The target is S-adenosylmethionine decarboxylase from Flavobacteriaceae.

Target sequence: MKKNNEKYIALKAEMFHFDTWLSTTNTDQLKHELETLLIDSGFNIVNFIEHNFPIKGYTAVWLLAESHLAIHTFPDQEKTYLQISSCNENKLAVLKQKIKIT

Starting nanobody, numbered sequentially along the chain: QVQLQESGGGLVQPGGSLRLSCAASGSIYHILNMGWYRQAPGKQREQVATIYGRDYTEYADSVKGRFTISRDNAKNTVYLQMNSLKPEDTAVYYCNAFVRLKSGKSENSWGQGTQVTVSS

Here is the predicted structure of the unmutated complex.
């Protein structure tokens, strides 16, 4: 339900998803490169939270205006899970084409 | 290790306008968002406006339609255009930035504040 001055027809609610495994577990590299990727793909970062779990790994979430990107590292297996959801298919498509971090 | 430098405050009559600027410097990798908060005597600091990334903005209800936040990413600078100023806008205005440092750490940085006084 919209509260004010409607100028448009209600938009269709759809969510688009991408996930992949990365080989790096370096948290500073992940933060720098994923933020650059998000910015270059046109996403607006609203907030960021992170946590190091002793022994088990690192988790971080970027809250985006359109949804979120999350990572989970598994340093004992030398890999990191990345997932992103967005209601903006075009920005997500650009991100998928630009991702170079492995 | 980010420094925020505000400017543009001052004394203005009701109905007048001011433009605040805040430039960020230091070991910055990205500025994730920048914004303005204000604190009047005896009150808690409150959000006035924040710009996230390129084009997503939030405003306090009390300033919507009168204040406009904008950002020059090349200069790491945020601006607050304040129109139709009212006596209740009188406060110290603080610049805030949420920053990814070159070290990888994040930092929530504050300026020293600039006084805005709206009085006849």
């Amino acid at each position: 339900m919209k509260k004010n001055n409607e100028k448009y027809i209600a938009l269709k609610a759809e969510m688009f998803h991408f996930d992949t495994w990365l080989s790096t577990t370096n948290t500073d590299q992940l933060k720098h490169e994923l933020e650059t990727l998000l910015i270059d793909s046109g996403f607006n970062i609203v907030n960021f939270i992170e946590h190091n779990f002793p022994i088990k790994g690192y988790t971080a979430v970027w809250l985006l205006a359109e949804s979120h990107l999350a990572i989970h590292t598994f340093p004992d297996q030398e890999k990191t899970y990345l997932q992103i959801s967005s209601c903006n298919e075009n920005k997500l498509a650009v991100l998928k084409q630009k991702i170079k971090i492995t | 290790q980010v420094q925020l430098q505000e400017s543009g405050g001052g004394l203005v009559q009701p109905g007048g306008s001011l433009r605040l600027s805040c430039a960020a410097s230091g070991s910055i990798y990205h500025i994730l968002n920048m914004g303005w908060y204000r604190q009047a005597p005896g009150k808690q600091r409150e959000q006035v406006a924040t710009i996230y990334g390129r084009d997503y903005t939030e405003y306090a209800d009390s300033v919507k339609g009168r204040f406009t936040i904008s950002r020059d990413n090349a200069k790491n600078t945020v601006y607050l255009q304040m129109n139709s100023l009212k006596p209740e806008d009188t406060a110290v205005y603080y610049c805030n930035a949420f920053v990814r440092l070159k070290s990888g750490k994040s930092e929530n940085s504050w300026g020293q504040g600039t006084q805005v006084t709206v009085s006849s």

All structures and binding changes described here are computed predictions, not laboratory measurements.

The first candidate changes leucine 32 to glutamate in the binder's CDR1, and its predicted affinity is far lower than that of the starting design, the initial incumbent. Leu32 rests against the target's Glu35, so the replacement plausibly sets one negative charge beside another. The candidate cannot be placed reliably on the target, which leaves its contacts unknown.

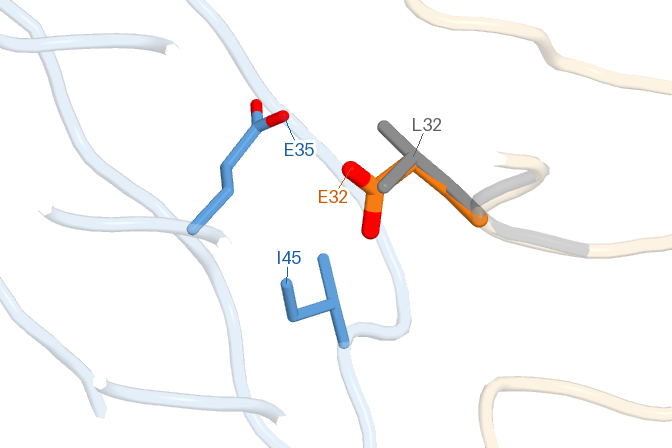
Leucine 32 to glutamate, laid onto the earlier pose near Glu35 and Ile45, with the old side chain gray, the new one orange and target residues blue. Throughout, dashed lines are the polar contacts of just the one model drawn; the discussion ignores those that don't recur across predictions.

With tyrosine 29 to tryptophan in CDR1, predicted binding goes up. Both side chains lie against the target's His32, but tryptophan, whose ring NH is a donor, adds a hydrogen bond to that residue's backbone. This bond and the broader ring may outweigh the hydrogen bonds that the binder's His30 and Asn33 lose. Trp29 joins the incumbent.

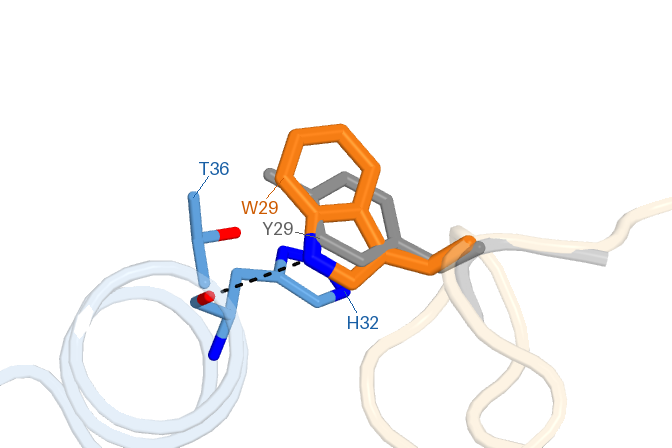
Tyrosine 29 to tryptophan, with target His32 and Thr36.

The computed outcome for arginine 54 to tyrosine, in CDR2, is a large loss. Tyrosine keeps the backbone hydrogen bond to the target's Asn44, while also contacting Ile39 and hydrogen-bonding to its backbone. These added contacts do not explain the decline.

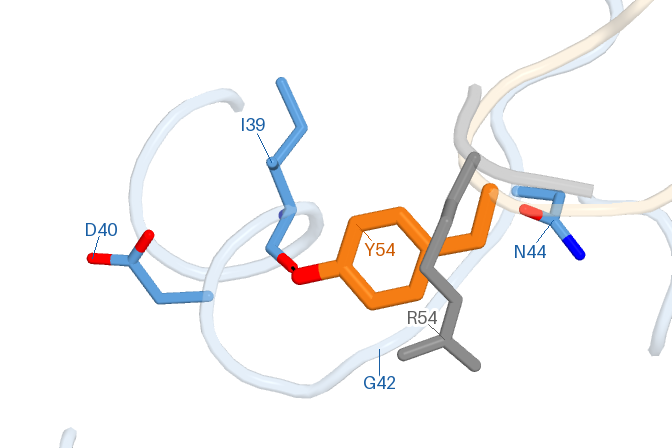
Arginine 54 to tyrosine, with target Ile39, Gly42 and Asn44.

Histidine 30 to arginine, in CDR1, is predicted to enhance affinity. Arginine retains the hydrogen bond to the target's Thr36 and the contact with Ile39, and lies against Thr36 in place of Glu35. Elsewhere, the binder's Leu32 and Asn33 gain a hold on the target strand around Ile45 and Val46, while Trp29, Arg54 and Asp55 lose hydrogen bonds. A long, flexible donor may let the loop settle more favorably. Arg30 is carried forward.

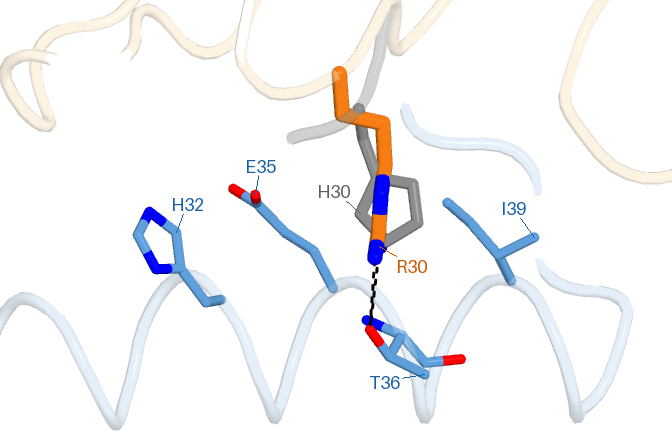
Histidine 30 to arginine, with target Glu35, Thr36 and Ile39.

For serine 103 to tyrosine in CDR3, the modelled result is much poorer engagement. Either residue only grazes the target's Asp28, so the ring finds no new partner. The binder's Arg30, Tyr52 and Arg54 each lose a contact, suggesting that added bulk here disturbs the wider fit.

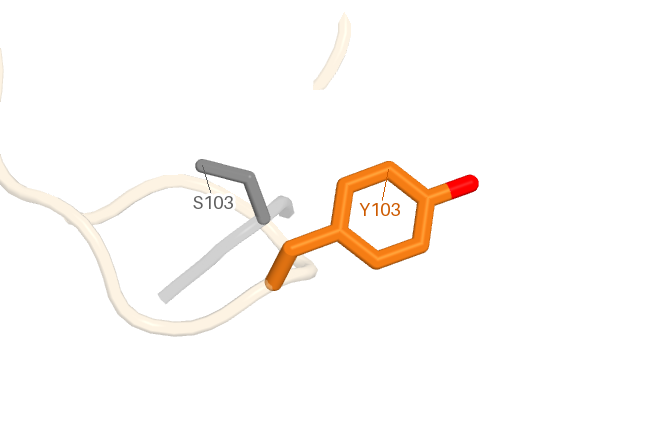
Serine 103 to tyrosine, with no target residue close enough to draw.

The sequence containing lysine 105 to tyrosine, also in CDR3, is expected to bind far more loosely. Lysine brushes the target's Glu50, whereas tyrosine makes no lasting contact, and the binder's Arg30, Leu32 and Tyr52 all give up some packing. Removing a flexible positive side chain near a carboxylate may be part of the cost.

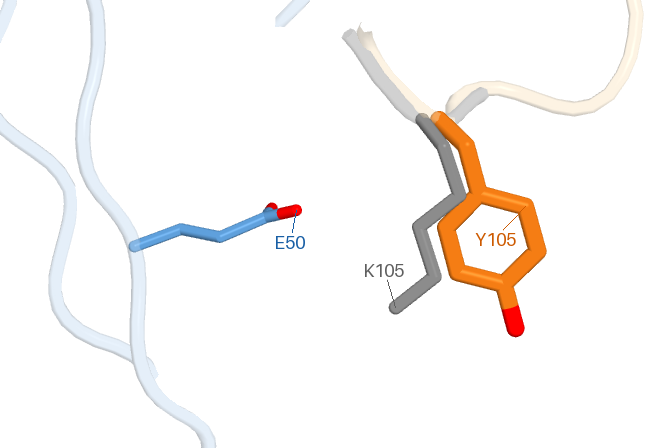
Lysine 105 to tyrosine, with target Glu50.

Changing serine 106 to isoleucine in CDR3 leaves predicted affinity similar to the incumbent's. Serine skims the target's Phe48, while isoleucine settles against Val46 and Asn47 as the pose shifts. The binder's Arg30 gains a salt bridge to target Glu35, but Trp29 leaves target His32, and Leu32 and Asn33 leave target Ile45. The gains and losses appear to cancel, and the incumbent stays.

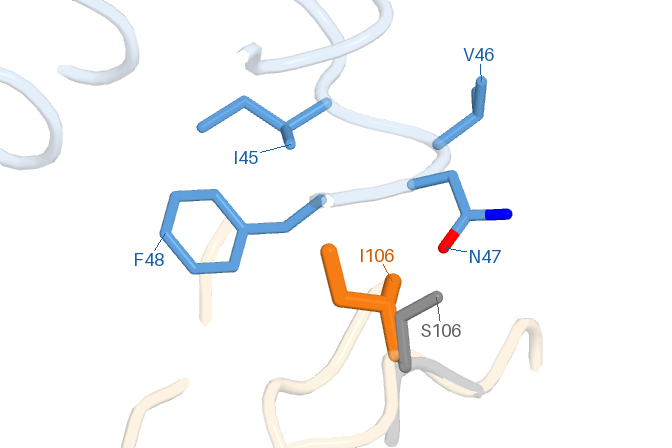
Serine 106 to isoleucine, with the old binder laid onto the new pose beside target Val46, Asn47 and Phe48.

With arginine 54 to serine in CDR2, computed binding rises. Arginine now leans on the target's Ile39, whereas serine sits against Gly42 and hydrogen-bonds to Asn44. A small polar side chain seems to suit this target loop, which would also fit the poor showing of tyrosine. Farther away, the binder's Lys105 forms a salt bridge with target Glu50. This candidate becomes the incumbent.

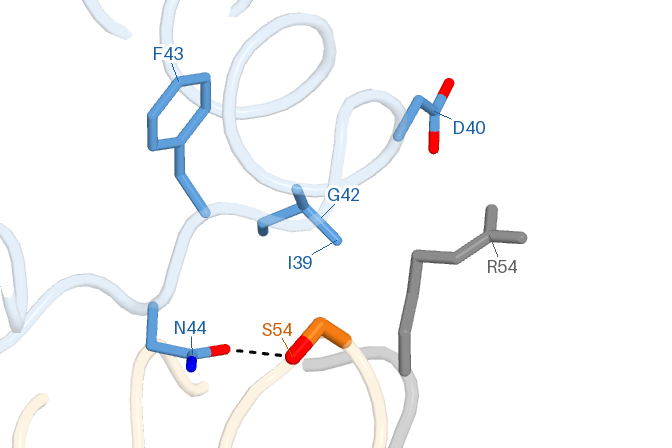
Arginine 54 to serine, with target Ile39, Gly42 and Asn44.

The predicted outcome for tyrosine 52 to phenylalanine, in CDR2, is a wash. Tyrosine covers the target's Asn44, Ile45 and Val46, and phenylalanine still covers the first two, although the binder's Lys105 loses its salt bridge. The hydroxyl appears dispensable, but the incumbent keeps Tyr52.

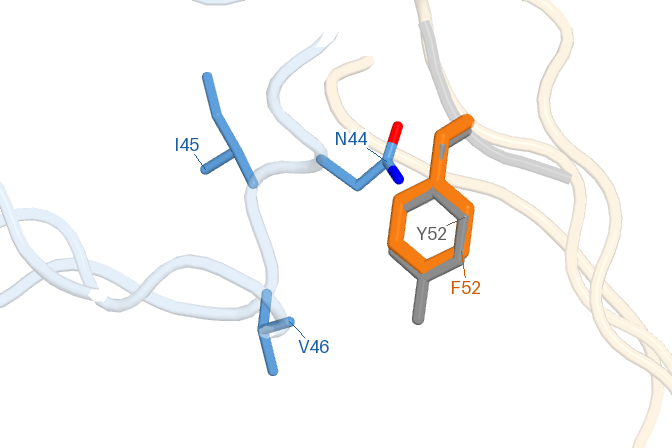
Tyrosine 52 to phenylalanine, with target Asn44, Ile45 and Val46.

Serine 54 to methionine, in CDR2, is predicted to reduce affinity sharply. The contact with the target's Gly42 and the hydrogen bond to Asn44 both disappear, and methionine finds no stable partner. The binder's Arg30 and Lys105 lose contacts too. Since serine outperforms arginine, tyrosine and methionine, small size with hydrogen-bonding ability is the likely preference.

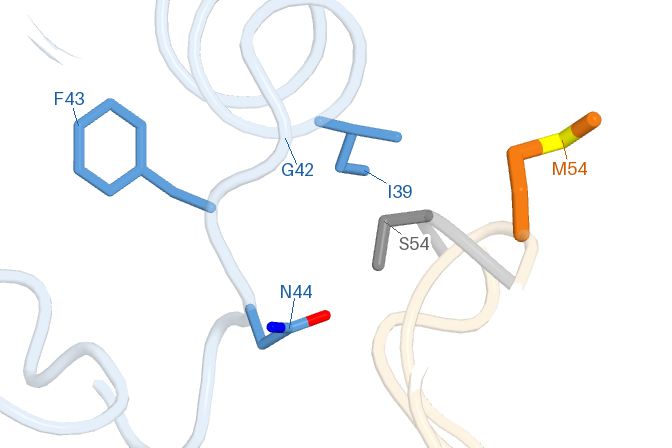
Serine 54 to methionine, with target Gly42, Phe43 and Asn44.

Tyrosine 52 to leucine, in CDR2, brings a large drop in modelled engagement. Leucine reaches only the target's Asn44, abandoning Ile45 and Val46, and the binder's Ser54 and Arg30 lose packing as well. Given that phenylalanine is tolerated, this stretch of the target seems to need a broad aromatic face, which a branched aliphatic group cannot supply.

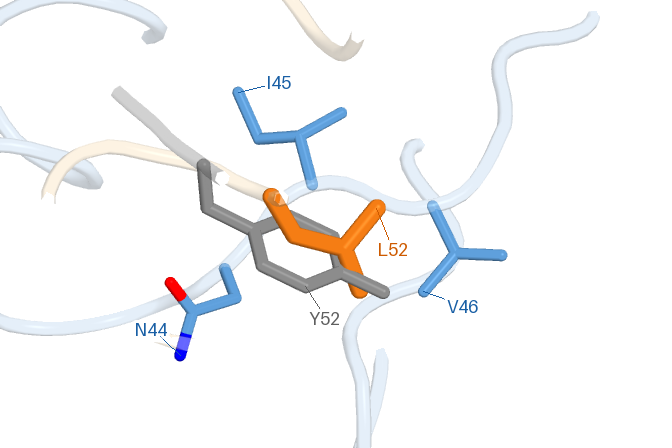
Tyrosine 52 to leucine, with target Asn44, Ile45 and Val46.

The sequence with arginine 30 to phenylalanine in CDR1 is expected to hold the target much less tightly. In the incumbent, arginine lies along the target's Glu35 and Thr36 and hydrogen-bonds to Thr36 and the His32 backbone. Phenylalanine touches Thr36 and Ile39 but can make neither bond, which probably accounts for much of the loss.

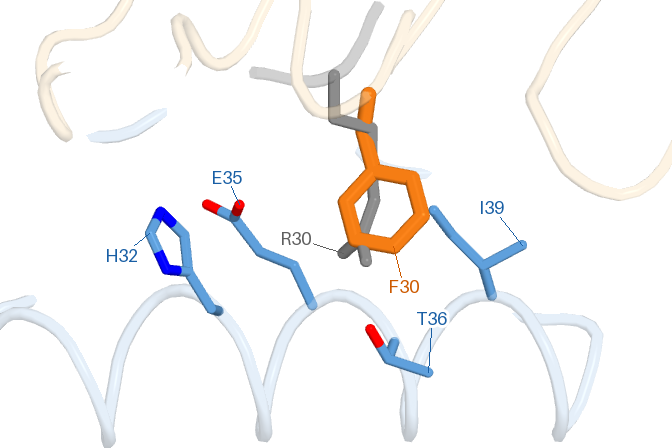
Arginine 30 to phenylalanine, with target His32, Glu35, Thr36 and Ile39.

For lysine 105 to arginine in CDR3, predicted affinity is about the same. The salt bridge to the target's Glu50 is lost, and arginine makes no persistent contact. That pairing therefore seems inessential, and the contrast with tyrosine suggests that positive charge or flexibility matters more. Lys105 remains.

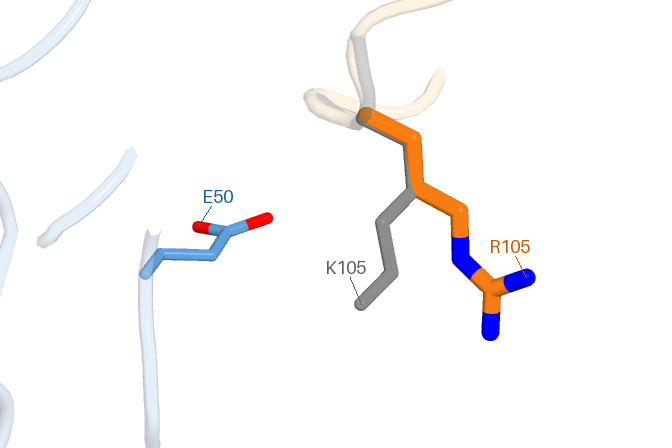
Lysine 105 to arginine, with target Glu50.

With arginine 30 to leucine in CDR1, computed binding goes down. Leucine contacts the target's Glu35 and Ile39 but forfeits the hydrogen bonds to Thr36 and the His32 backbone. The penalty is smaller than with phenylalanine, yet both results suggest that nonpolar contact cannot stand in for a donor on this helix.

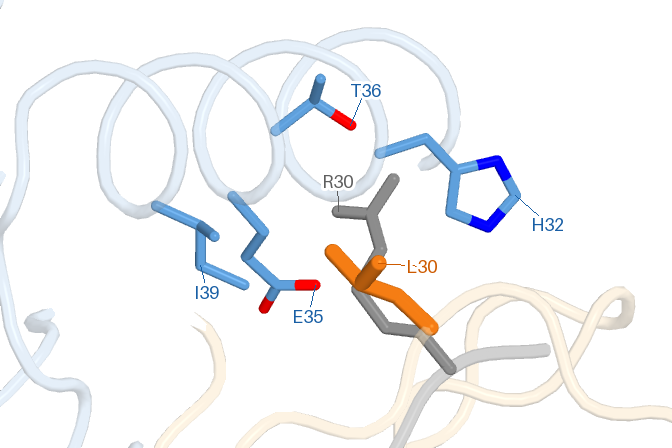
Arginine 30 to leucine, with target His32, Glu35, Thr36 and Ile39.

The predicted outcome for phenylalanine 98 to tyrosine, in CDR3, is a loss. Both rings lie over the target's Val46, Asn47 and Phe48, and tyrosine adds hydrogen bonds to Asn47 and the Phe48 backbone. The contacts alone do not account for the result, though the new bonds may fail to repay the cost of stripping water from the hydroxyl.

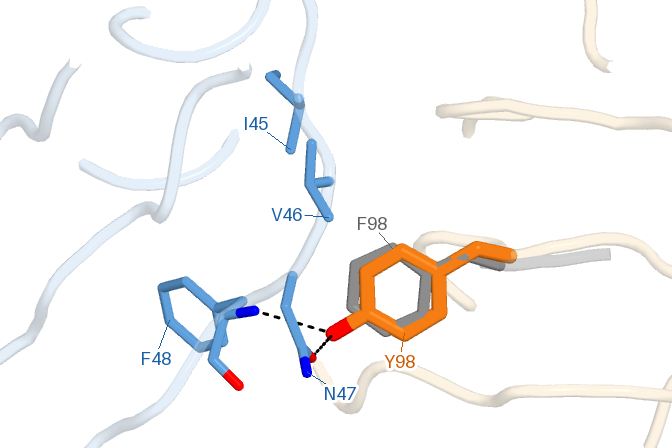
Phenylalanine 98 to tyrosine, with target Val46, Asn47 and Phe48.

Serine 106 to asparagine, in CDR3, is predicted to reduce affinity. Like serine, asparagine skims the target's Phe48, and it only grazes Glu50. Meanwhile the binder's Phe98 loses target Val46, and Lys105 loses its salt bridge. Unlike isoleucine, asparagine seems to unsettle its neighbors without supplying packing of its own.

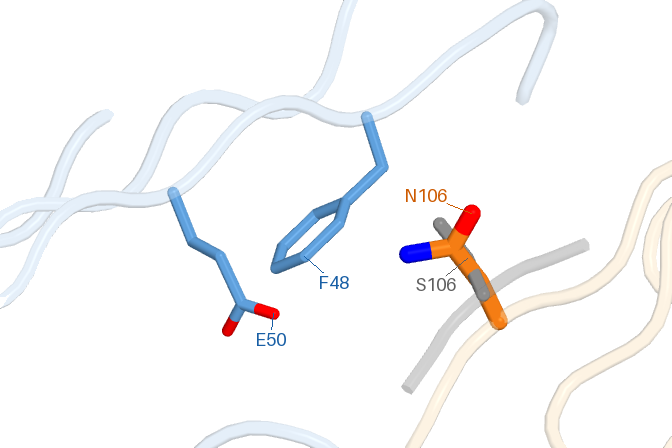
Serine 106 to asparagine, with target Phe48 and Glu50.

The best design overall carries tyrosine 29 to tryptophan, histidine 30 to arginine and arginine 54 to serine. Its interface is modelled with confidence, and its predicted binding is far better than that of the starting nanobody.

Final sequence: QVQLQESGGGLVQPGGSLRLSCAASGSIWRILNMGWYRQAPGKQREQVATIYGSDYTEYADSVKGRFTISRDNAKNTVYLQMNSLKPEDTAVYYCNAFVRLKSGKSENSWGQGTQVTVSS

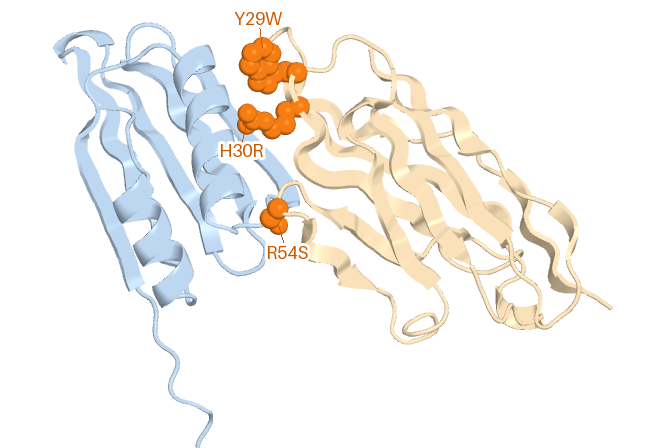
The whole final complex, with the target pale blue, the binder pale orange and the side chains that differ from the start as orange spheres.

Along the target helix from Lys31 to Thr36, the predictions favor a large aromatic at binder position 29, against target His32, and a long hydrogen-bond donor at 30, reaching target Thr36. The binder's Leu32 lies between target Glu35 and Ile45, and its Arg100, never varied, pairs with Glu35. Along the target's loop and strand from Gly42 to Phe48, they favor a small polar residue at binder position 54, an aromatic ring at 52 and phenylalanine over tyrosine at 98. Position 105 accepts either lysine or arginine, and 106 serine or isoleucine.

The predictions argue against glutamate at binder position 32, nonpolar residues at 30, leucine at 52, bulk at 54, tyrosine at 103 or 105, and asparagine at 106. Extra hydrogen bonds alone do not ensure a predicted gain, as tyrosine shows at both 54 and 98.